The starting design is a helical minibinder of 69 residues that has no settled position on its target, an Lrp/AsnC family transcriptional regulator from Haloarchaeobius. Nothing here has been measured: the structures and the outcomes are all computed predictions.

Target sequence: MRDLDDTDLNILRLLLEDASRTYSDIADVVGVSPPTVSDRIDRLRSMGIIRRFTIDIDMDKLSDGVAVLAEVDLCPTIDDDVLDRFADLPAVDHAYLTADSRVVLKANVARGEVRELLAGAVDLDRVENYEVSLLSADRWEPQVTDANADVPEGTEQQIVR

Starting binder sequence: SLRRFYRAALRYVEQVKASGEGDPKIIQHIELLLDALEASIEAGEDKLAEKVREQLERFPALAEFVASQ

Backbone model:
Amino acid sequence: MRDLDDTDLNILRLLLEDASRTYSDIADVVGVSPPTVSDRIDRLRSMGIIRRFTIDIDMDKLSDGVAVLAEVDLCPTIDDDVLDRFADLPAVDHAYLTADSRVVLKANVARGEVRELLAGAVDLDRVENYEVSLLSADRWEPQVTDANADVPEGTEQQIVR
Amino acid sequence: SLRRFYRAALRYVEQVKASGEGDPKIIQHIELLLDALEASIEAGEDKLAEKVREQLERFPALAEFVASQ
């Protein structure tokens, strides 16, 4: 896999800030042509770096549910699709599987529905423990690092060799 | 013992809401856990019900109130 160049990184930064930007506006800021922006975005999508374009919704303002974090300890390794089953639940925004076979969920649930949420994805006899926290605030501010932006990649690789 | 704990914890919540004291978010968190506890008790899931009770006991004011019952 080829490393990303500064143009790629700047396109990603601009899209993370506001994905509704046109390719022409991105091109003006980055200093390339709109066809170049389009080609770079297509490549970033084909590489799987850009997974999809979507929107960020404040679910607390949309629904009567409450935001929770659920941490679920499961019997490991028996069921390879468990993350997908949790992620497919309507109340679940994000689902994570840890390396030690814990499931972590961010969900919006109505009062009384936490146990039912888990039961929708797994037999509860597989659950060793679960913990539920009420979420009072969150921040999501993804950023693209430029820690080595001023250092040529080839220079460091040549030194290591 | 789980049903006795549940009823005492419910009385705690009713008292705090009636007085208007306490952090509303803390009370909401306790209520969420009480609903989960009730559901696990009704389903006969004693192991999971005990885990929910342990979470509830991490709230000091609730734990003190229940101990006084």
């Amino acid at each position: 896999m080829r490393d990303l160049d500064d143009t790629d990184l700047n396109i990603l930064r601009l899209l993370l800030e506001d994905a509704s930007r046109t390719y022409s506006d991105i091109a003006d800021v980055v200093g390339v042509s709109p066809p170049t922006v389009s080609d770079r975005i297509d490549r970033l999508r084909s590489m799987g770096i850009i997974r999809r374009f979507t929107i960020d919704i404040d679910m607390d303002k949309l629904s009567d549910g409450v935001a929770v974090l659920a941490e679920v300890d499961l019997c490991p390794t028996i069921d390879d699709d468990v993350l997908d089953r949790f992620a497919d639940l309507p109340a679940v925004d994000h689902a994570y599987l840890t390396a030690d076979s814990r499931v972590v969920l961010k969900a919006n649930v109505a009062r009384g529905e936490v146990r039912e949420l888990l039961a929708g994805a797994v037999d509860l006899d597989r659950v060793e423990n679960y913990e539920v926290s009420l979420l009072s605030a969150d921040r999501w501010e993804p950023q693209v690092t430029d820690a080595n932006a001023d250092v040529p990649e080839g220079t460091e690789q040549q030194i290591v060799r | 013992s789980l049903r006795r704990f549940y009823r005492a914890a419910l009385r705690y919540v009713e008292q705090v809401k009636a007085s208007g004291e306490g952090d509303p978010k803390i009370i909401q968190h306790i209520e969420l856990l009480l609903d989960a506890l009730e559901a696990s008790i009704e389903a006969g899931e004693d192991k999971l019900a005990e885990k929910v009770r342990e979470q509830l006991e991490r709230f000091p004011a609730l734990a003190e109130f229940v101990a006084s019952q």

Each candidate makes one or more swaps in the incumbent, the best binder so far. For the Leu32→Phe/Ala36→Gln/Lys51→Ile candidate, we'd expect binding to be stronger than the starting design's. The binder now takes up a definite position. On its second helix, Phe32 lies against the target's Val66, Val68, Arg111, Val114, Val132 and Leu134, a largely hydrophobic patch suited to an aromatic ring. A turn along, Gln36 rests on target Gly112 and Val114 and hydrogen-bonds to the backbone of Glu113 and Val114, which an alanine side chain cannot do. On the binder's third helix, Ile51 meets target Asn129 and Tyr130. The swaps arrive together, so the gain belongs to the set, and all three are carried forward.

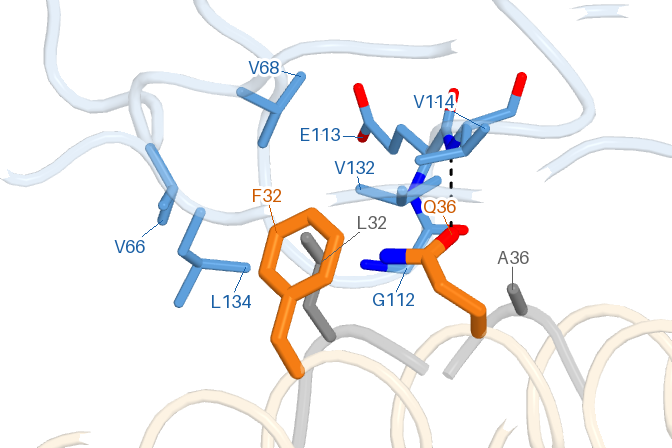
Leu32→Phe and Ala36→Gln, with old side chains in gray, new ones in orange, and target residues including Val66, Val68, Glu113 and Val114 in blue. Dashes in these pictures mark polar contacts in a single prediction; a bond that most other predictions lack is treated as absent in the text.

Should Gln55→Arg be made, recognition of the target is predicted to deteriorate sharply. Gln55, on the binder's third helix, leans on target Glu131 and hydrogen-bonds to the backbone of Val132, both in a strand. With arginine, the binder has no reliable placement. A neutral amide that fits the backbone appears to be worth more than a positive charge near the glutamate, and Gln55 stays.

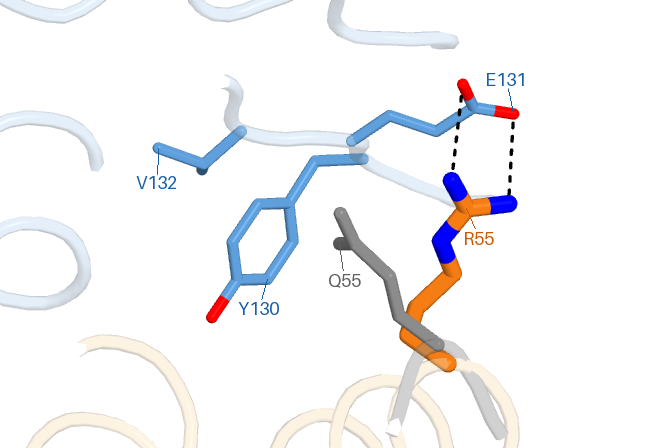
Gln55→Arg beside target Tyr130, Glu131 and Val132.

If the binder is edited by Ala39→Pro, it is expected to bind less strongly. Ala39 sits in the binder's second helix against target Gly112, and the proline candidate finds no clear docking position. Proline lacks the backbone NH that a helix uses for hydrogen bonding, so local distortion is a plausible cause. The swap is dropped.

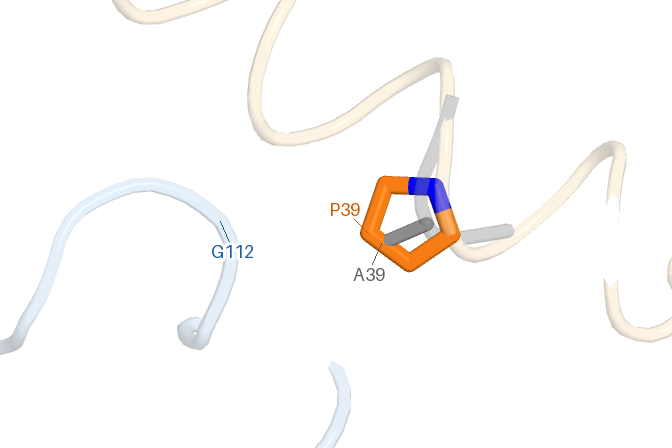
Ala39→Pro next to target Gly112.

For the Ser40→Asp candidate, we'd expect much stronger binding than the incumbent's. Ser40, on the binder's second helix, has no lasting contact with the target, whereas aspartate forms a salt bridge with target Arg115. Binder Leu48 also comes against that arginine, while binder Ala43 loses its packing there and Glu45 its salt bridge. Binder Gln28 eases away from target Leu134. The new charge pair seems to outweigh these losses, and Asp40 joins the incumbent.

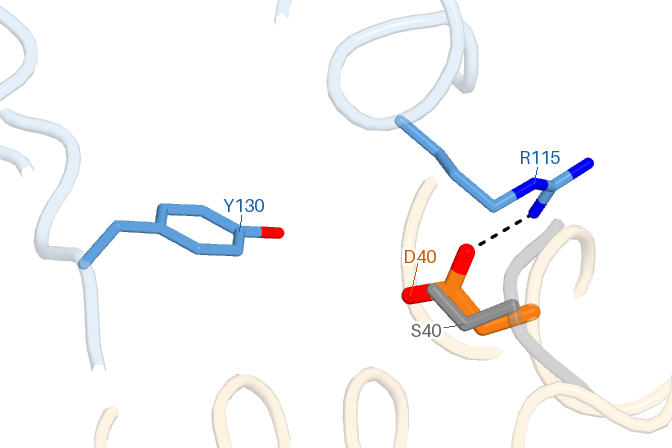
Ser40→Asp with target Arg115 and Tyr130.

Should Gln28→Asp be made, predicted recognition deteriorates. Gln28, on the binder's second helix, only grazes target Leu134; aspartate packs against it and forms a salt bridge with target Arg111. Binder His29 shifts from target Leu134 to Ser133, and binder Lys47 and Leu48 pick up target Glu128 and Tyr130, respectively. These contacts do not explain the decline, and the incumbent stands.

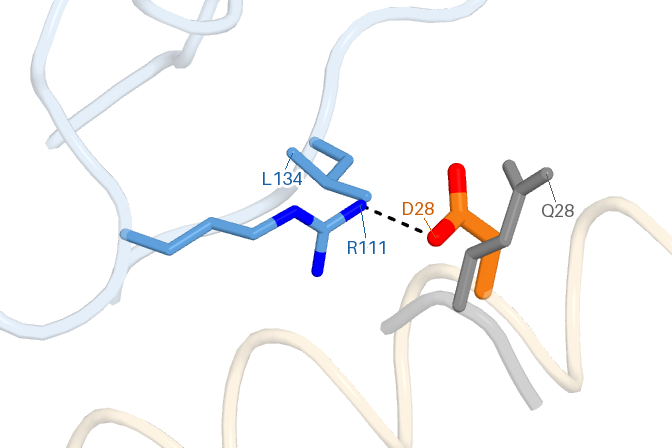
Gln28→Asp with target Arg111 and Leu134.

Edited by Asp40→Leu/Glu45→Asp/Leu48→Ile, the binder is predicted to bind far less strongly. In the incumbent, all three positions touch target Arg115: Asp40 through its salt bridge, Glu45 from a loop, and Leu48 from the third helix, where it also reaches target Leu124 and Val127. The candidate has no dependable placement and is set aside. Removing the charge at position 40 is a likely contributor, though the swaps cannot be separated.

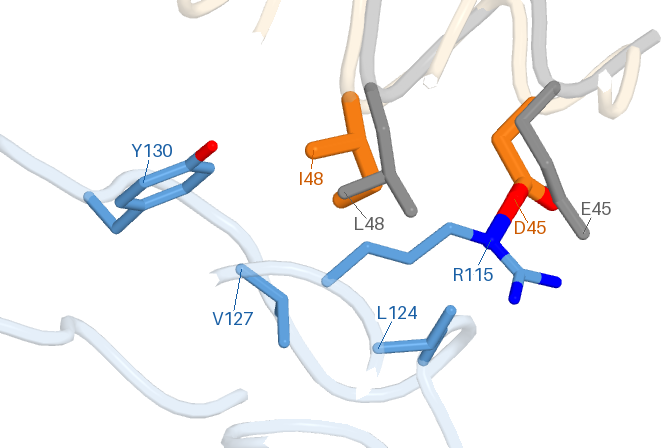
Leu48→Ile and Glu45→Asp near target Arg115, Leu124, Val127 and Tyr130.

For Phe32→Trp/Gln36→Trp/Glu45→Lys, we'd expect binding to be far weaker than the incumbent's. No well-defined complex emerges. The swaps enlarge the ring on the hydrophobic patch, remove the amide that bonds to the target's backbone, and put a positive charge near target Arg115. Any of these could do harm, and none is kept.

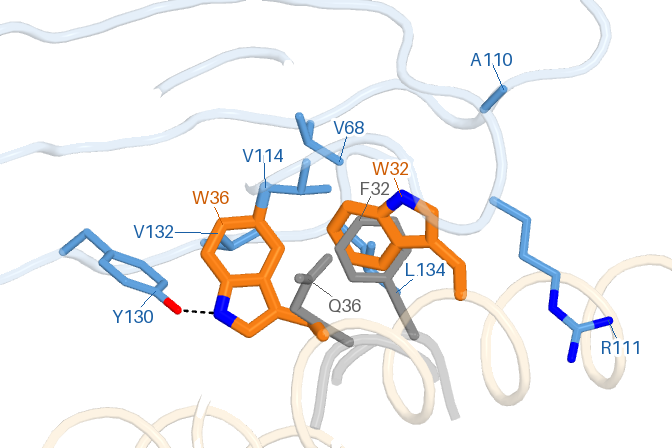
Phe32→Trp and Gln36→Trp among target residues including Val68, Arg111, Val114 and Val132.

Should Glu31→Arg/Phe32→Met/Ala39→Pro be made, recognition is expected to deteriorate severely. Binder Glu31, on the second helix, only brushes target Arg111, but an arginine there would bring like charges together. Methionine gives up the flat ring at position 32, and the proline has already fared poorly alone. With no clear bound arrangement, the blame cannot be divided, and the incumbent remains.

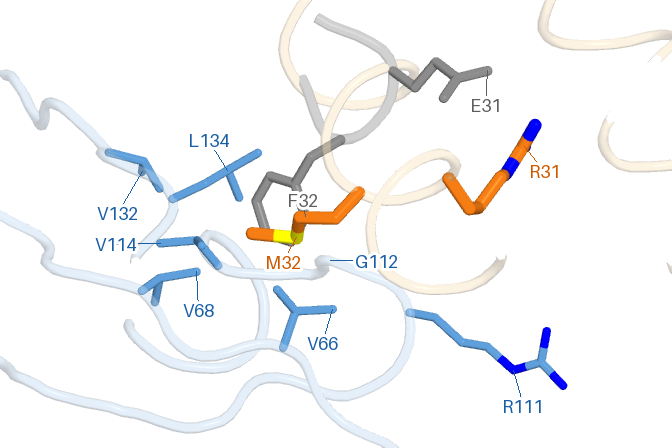
Phe32→Met and Glu31→Arg with target residues including Val66, Val68, Arg111 and Val114.

With Phe32→Leu/Gln36→Asn/Glu45→Asn, the binder is predicted to hold the target much less strongly. It still docks, but Leu32 reaches only target Arg111 and Val132. Binder Asn36, a methylene shorter than glutamine, stays against target Gly112 and Val114 without the backbone hydrogen bonds. Binder Asn45 skims target Arg115 and Leu124, and binder Leu48 leaves that arginine. New contacts, including a salt bridge from binder Glu31 to target Arg111, apparently fail to compensate, and the candidate is dropped.

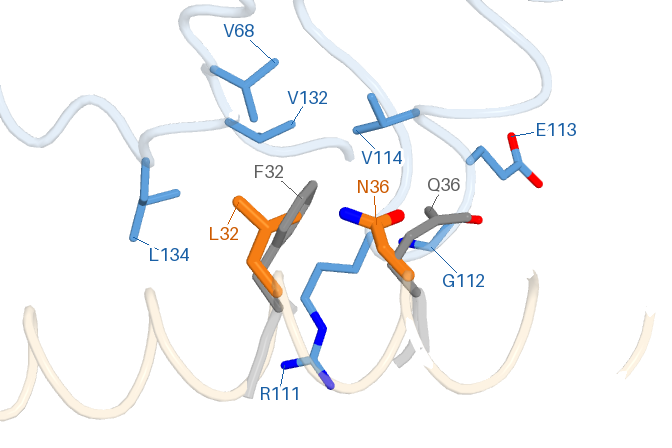
Phe32→Leu and Gln36→Asn with target residues including Arg111, Gly112, Glu113, Val114 and Val132.

For Phe32→Ala/Glu45→Leu, we'd expect binding far weaker than the incumbent's. The binder loses its defined position. Alanine offers only a methyl group where the ring spans the hydrophobic patch, and leucine removes a negative charge beside target Arg115. Both may contribute, and neither is retained.

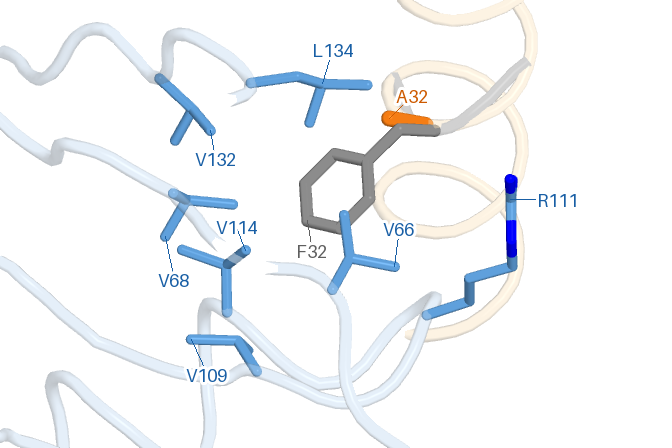
Phe32→Ala, overlaid on the incumbent's pose, with target residues including Val66, Val68, Val114 and Leu134.

Should Glu31→Ser/Gln55→Met be made, modelled recognition deteriorates greatly. Again no placement is convincing, and the incumbent holds. Binder Glu31 has little contact to lose, whereas methionine, though similar to glutamine in length, lacks the amide that bonds to the backbone of target Val132. That reading agrees with the earlier arginine swap at position 55, but this pair does not isolate it.

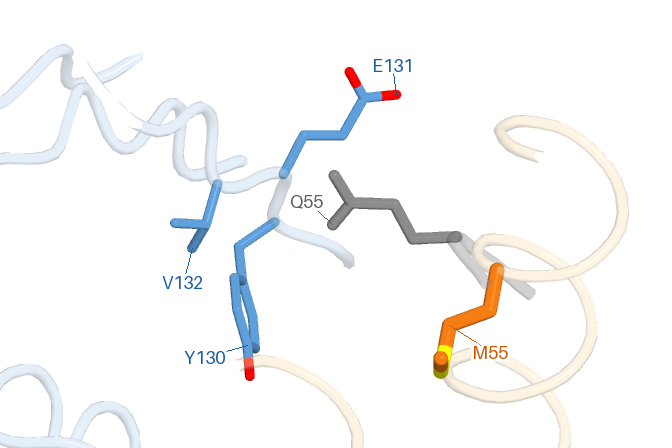
Gln55→Met, overlaid on the incumbent's pose, beside target Tyr130, Glu131 and Val132.

If edited by Asp40→Ser/Ala43→Pro/Val52→Ile, the binder is expected to bind much less strongly. Serine forfeits the salt bridge to target Arg115. Binder Ala43, late in the second helix, and Val52, in the third, have only glancing contact with target Arg115 and Tyr130, respectively. The candidate has no settled position and is discarded. Since an earlier incumbent docks with Ser40, the proline or the isoleucine probably adds to the damage.

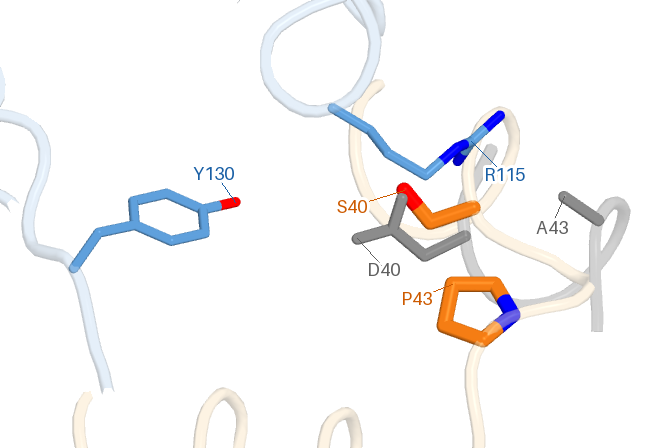
Asp40→Ser and Ala43→Pro, overlaid on the incumbent's pose, with target Arg115 and Tyr130.

For Phe32→Ser, we'd expect far weaker binding than the incumbent's. This swap alone leaves the binder without a reliable placement. A small polar side chain presumably cannot cover the target's valines and Leu134, which points to the binder's Phe32 as an anchor. It stays.

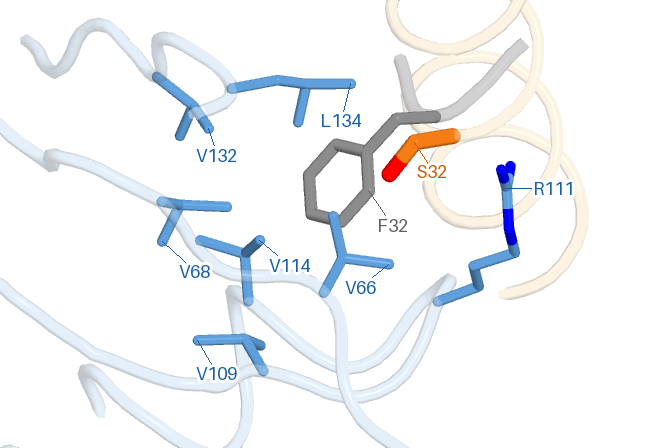
Phe32→Ser, overlaid on the incumbent's pose, with target residues including Val66, Val68, Val132 and Leu134.

Should Glu45→Lys be made, recognition is predicted to deteriorate. This binder loop residue lies against target Arg115 both before and after the swap, so packing does not account for the difference. Repulsion between lysine and arginine is a reasonable inference, and the glutamate is kept.

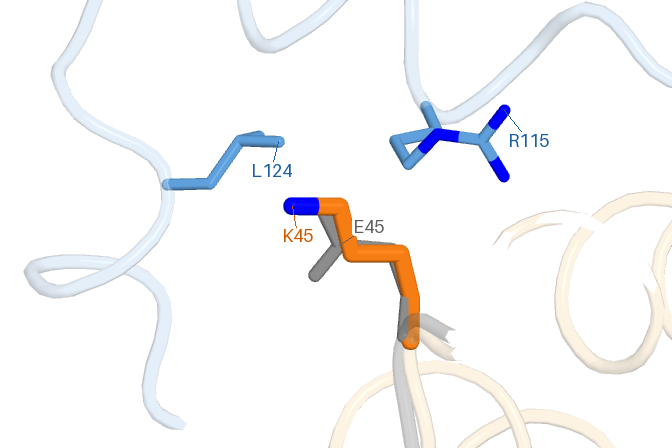
Glu45→Lys near target Arg115 and Leu124.

Edited by Phe32→Leu, the binder is expected to bind far less strongly. Leucine keeps contact with target Val66, Val68 and Leu134 but loses Arg111, Val114 and Val132. Hydrophobic character alone seems insufficient: here, as in the Phe32→Leu/Gln36→Asn/Glu45→Asn candidate, leucine covers only part of the surface that the ring spans. The incumbent is unchanged.

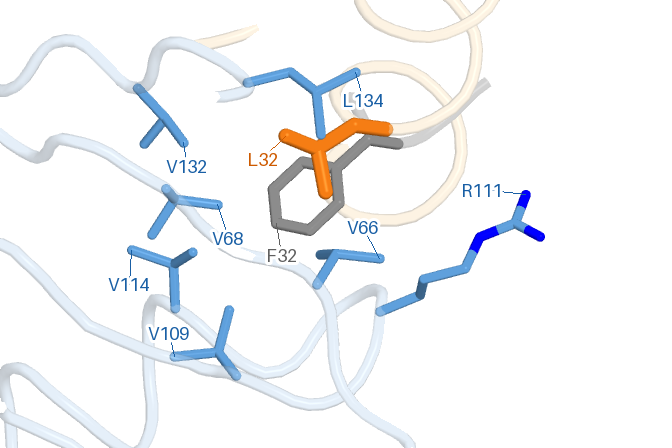
Phe32→Leu among target residues including Val66, Val68, Arg111, Val114, Val132 and Leu134.

For His29→Ile/Phe32→Trp, we'd expect binding to be much weaker than the incumbent's. Tryptophan keeps all of phenylalanine's partners and adds target Val109. Ile29, on the binder's second helix, still touches target Leu134 but loses histidine's hydrogen bond to the backbone of Val132. Farther off, the salt bridge between binder Asp40 and target Arg115 disappears. The extra packing may come at the cost of polar contacts, though neither swap can be blamed alone, and both are dropped.

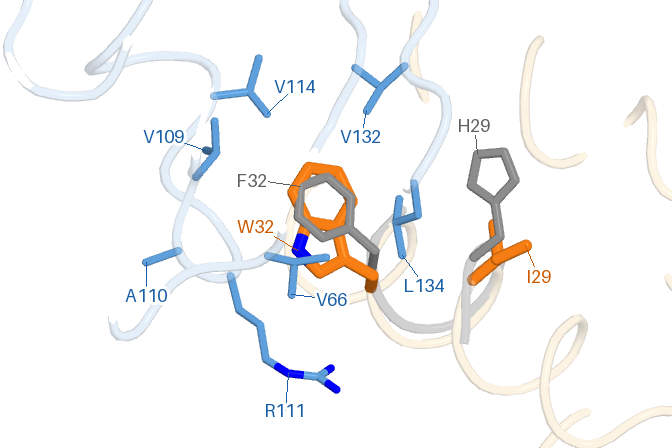
Phe32→Trp and His29→Ile with target residues including Val109, Arg111, Val132 and Leu134.

Should Ala39→Ser/Leu62→Ala be made, recognition is predicted to improve. Binder Ser39 keeps alanine's contact with target Gly112 and adds a hydrogen bond to its backbone. It also hydrogen-bonds to target Arg115 through both side chain and backbone. Position 62, on the binder's fourth helix, has no persistent contact with the target in either form. The contacts suggest serine as the contributor, but an indirect effect of Ala62 cannot be excluded, and both are carried forward.

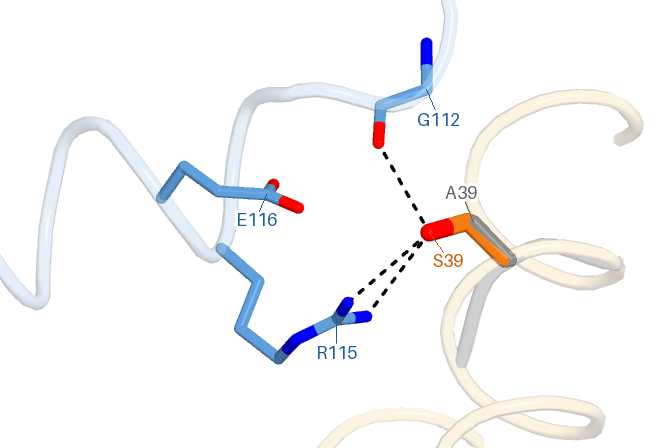
Ala39→Ser with target Gly112, Arg115 and Glu116.

This candidate is the best overall. It carries Leu32→Phe/Ala36→Gln/Ala39→Ser/Ser40→Asp/Lys51→Ile/Leu62→Ala, has a confidently modelled interface, and is predicted to bind far more strongly than the starting design.

Final binder sequence: SLRRFYRAALRYVEQVKASGEGDPKIIQHIEFLLDQLESDIEAGEDKLAEIVREQLERFPAAAEFVASQ

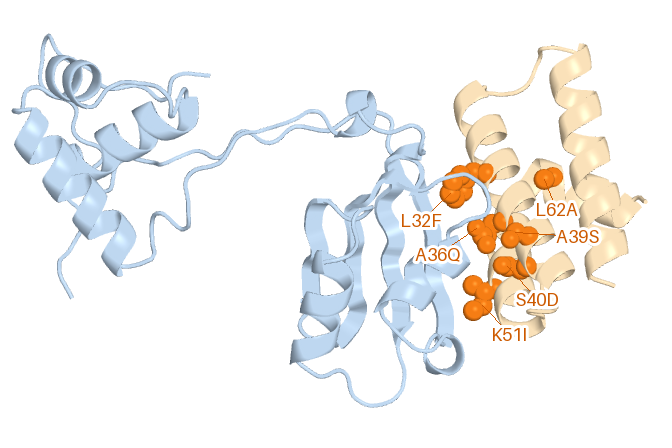
The whole final complex, with the target in pale blue, the binder in pale orange, and side chains that differ from the start as orange spheres.

The predictions favor a binder that covers this target's hydrophobic patch with phenylalanine at position 32 and surrounds it with side chains able to hydrogen-bond to the target's backbone. Binder His29 and Gln55 do this at target Val132, binder Gln36 at target Glu113 and Val114, and the binder's small Ser39 at target Gly112. Near target Arg115 they favor acidic residues, with aspartate at binder position 40 and glutamate at 45. The binder's Leu48 and Ile51 supply further nonpolar packing. In the final model, binder Asp35 and Arg58 also form salt bridges with target Arg111 and Glu131, respectively, although no candidate tests them.

The predictions disfavor leucine or serine at binder position 32, proline at 39, lysine at 45, arginine at 55 and aspartate at 28. Tryptophan, methionine and alanine at 32 also fare poorly, though each appears only alongside other swaps. An added contact or salt bridge is no guarantee of improvement: the favored designs keep the aromatic anchor, the backbone hydrogen bonds and the charge pair with target Arg115 in place together.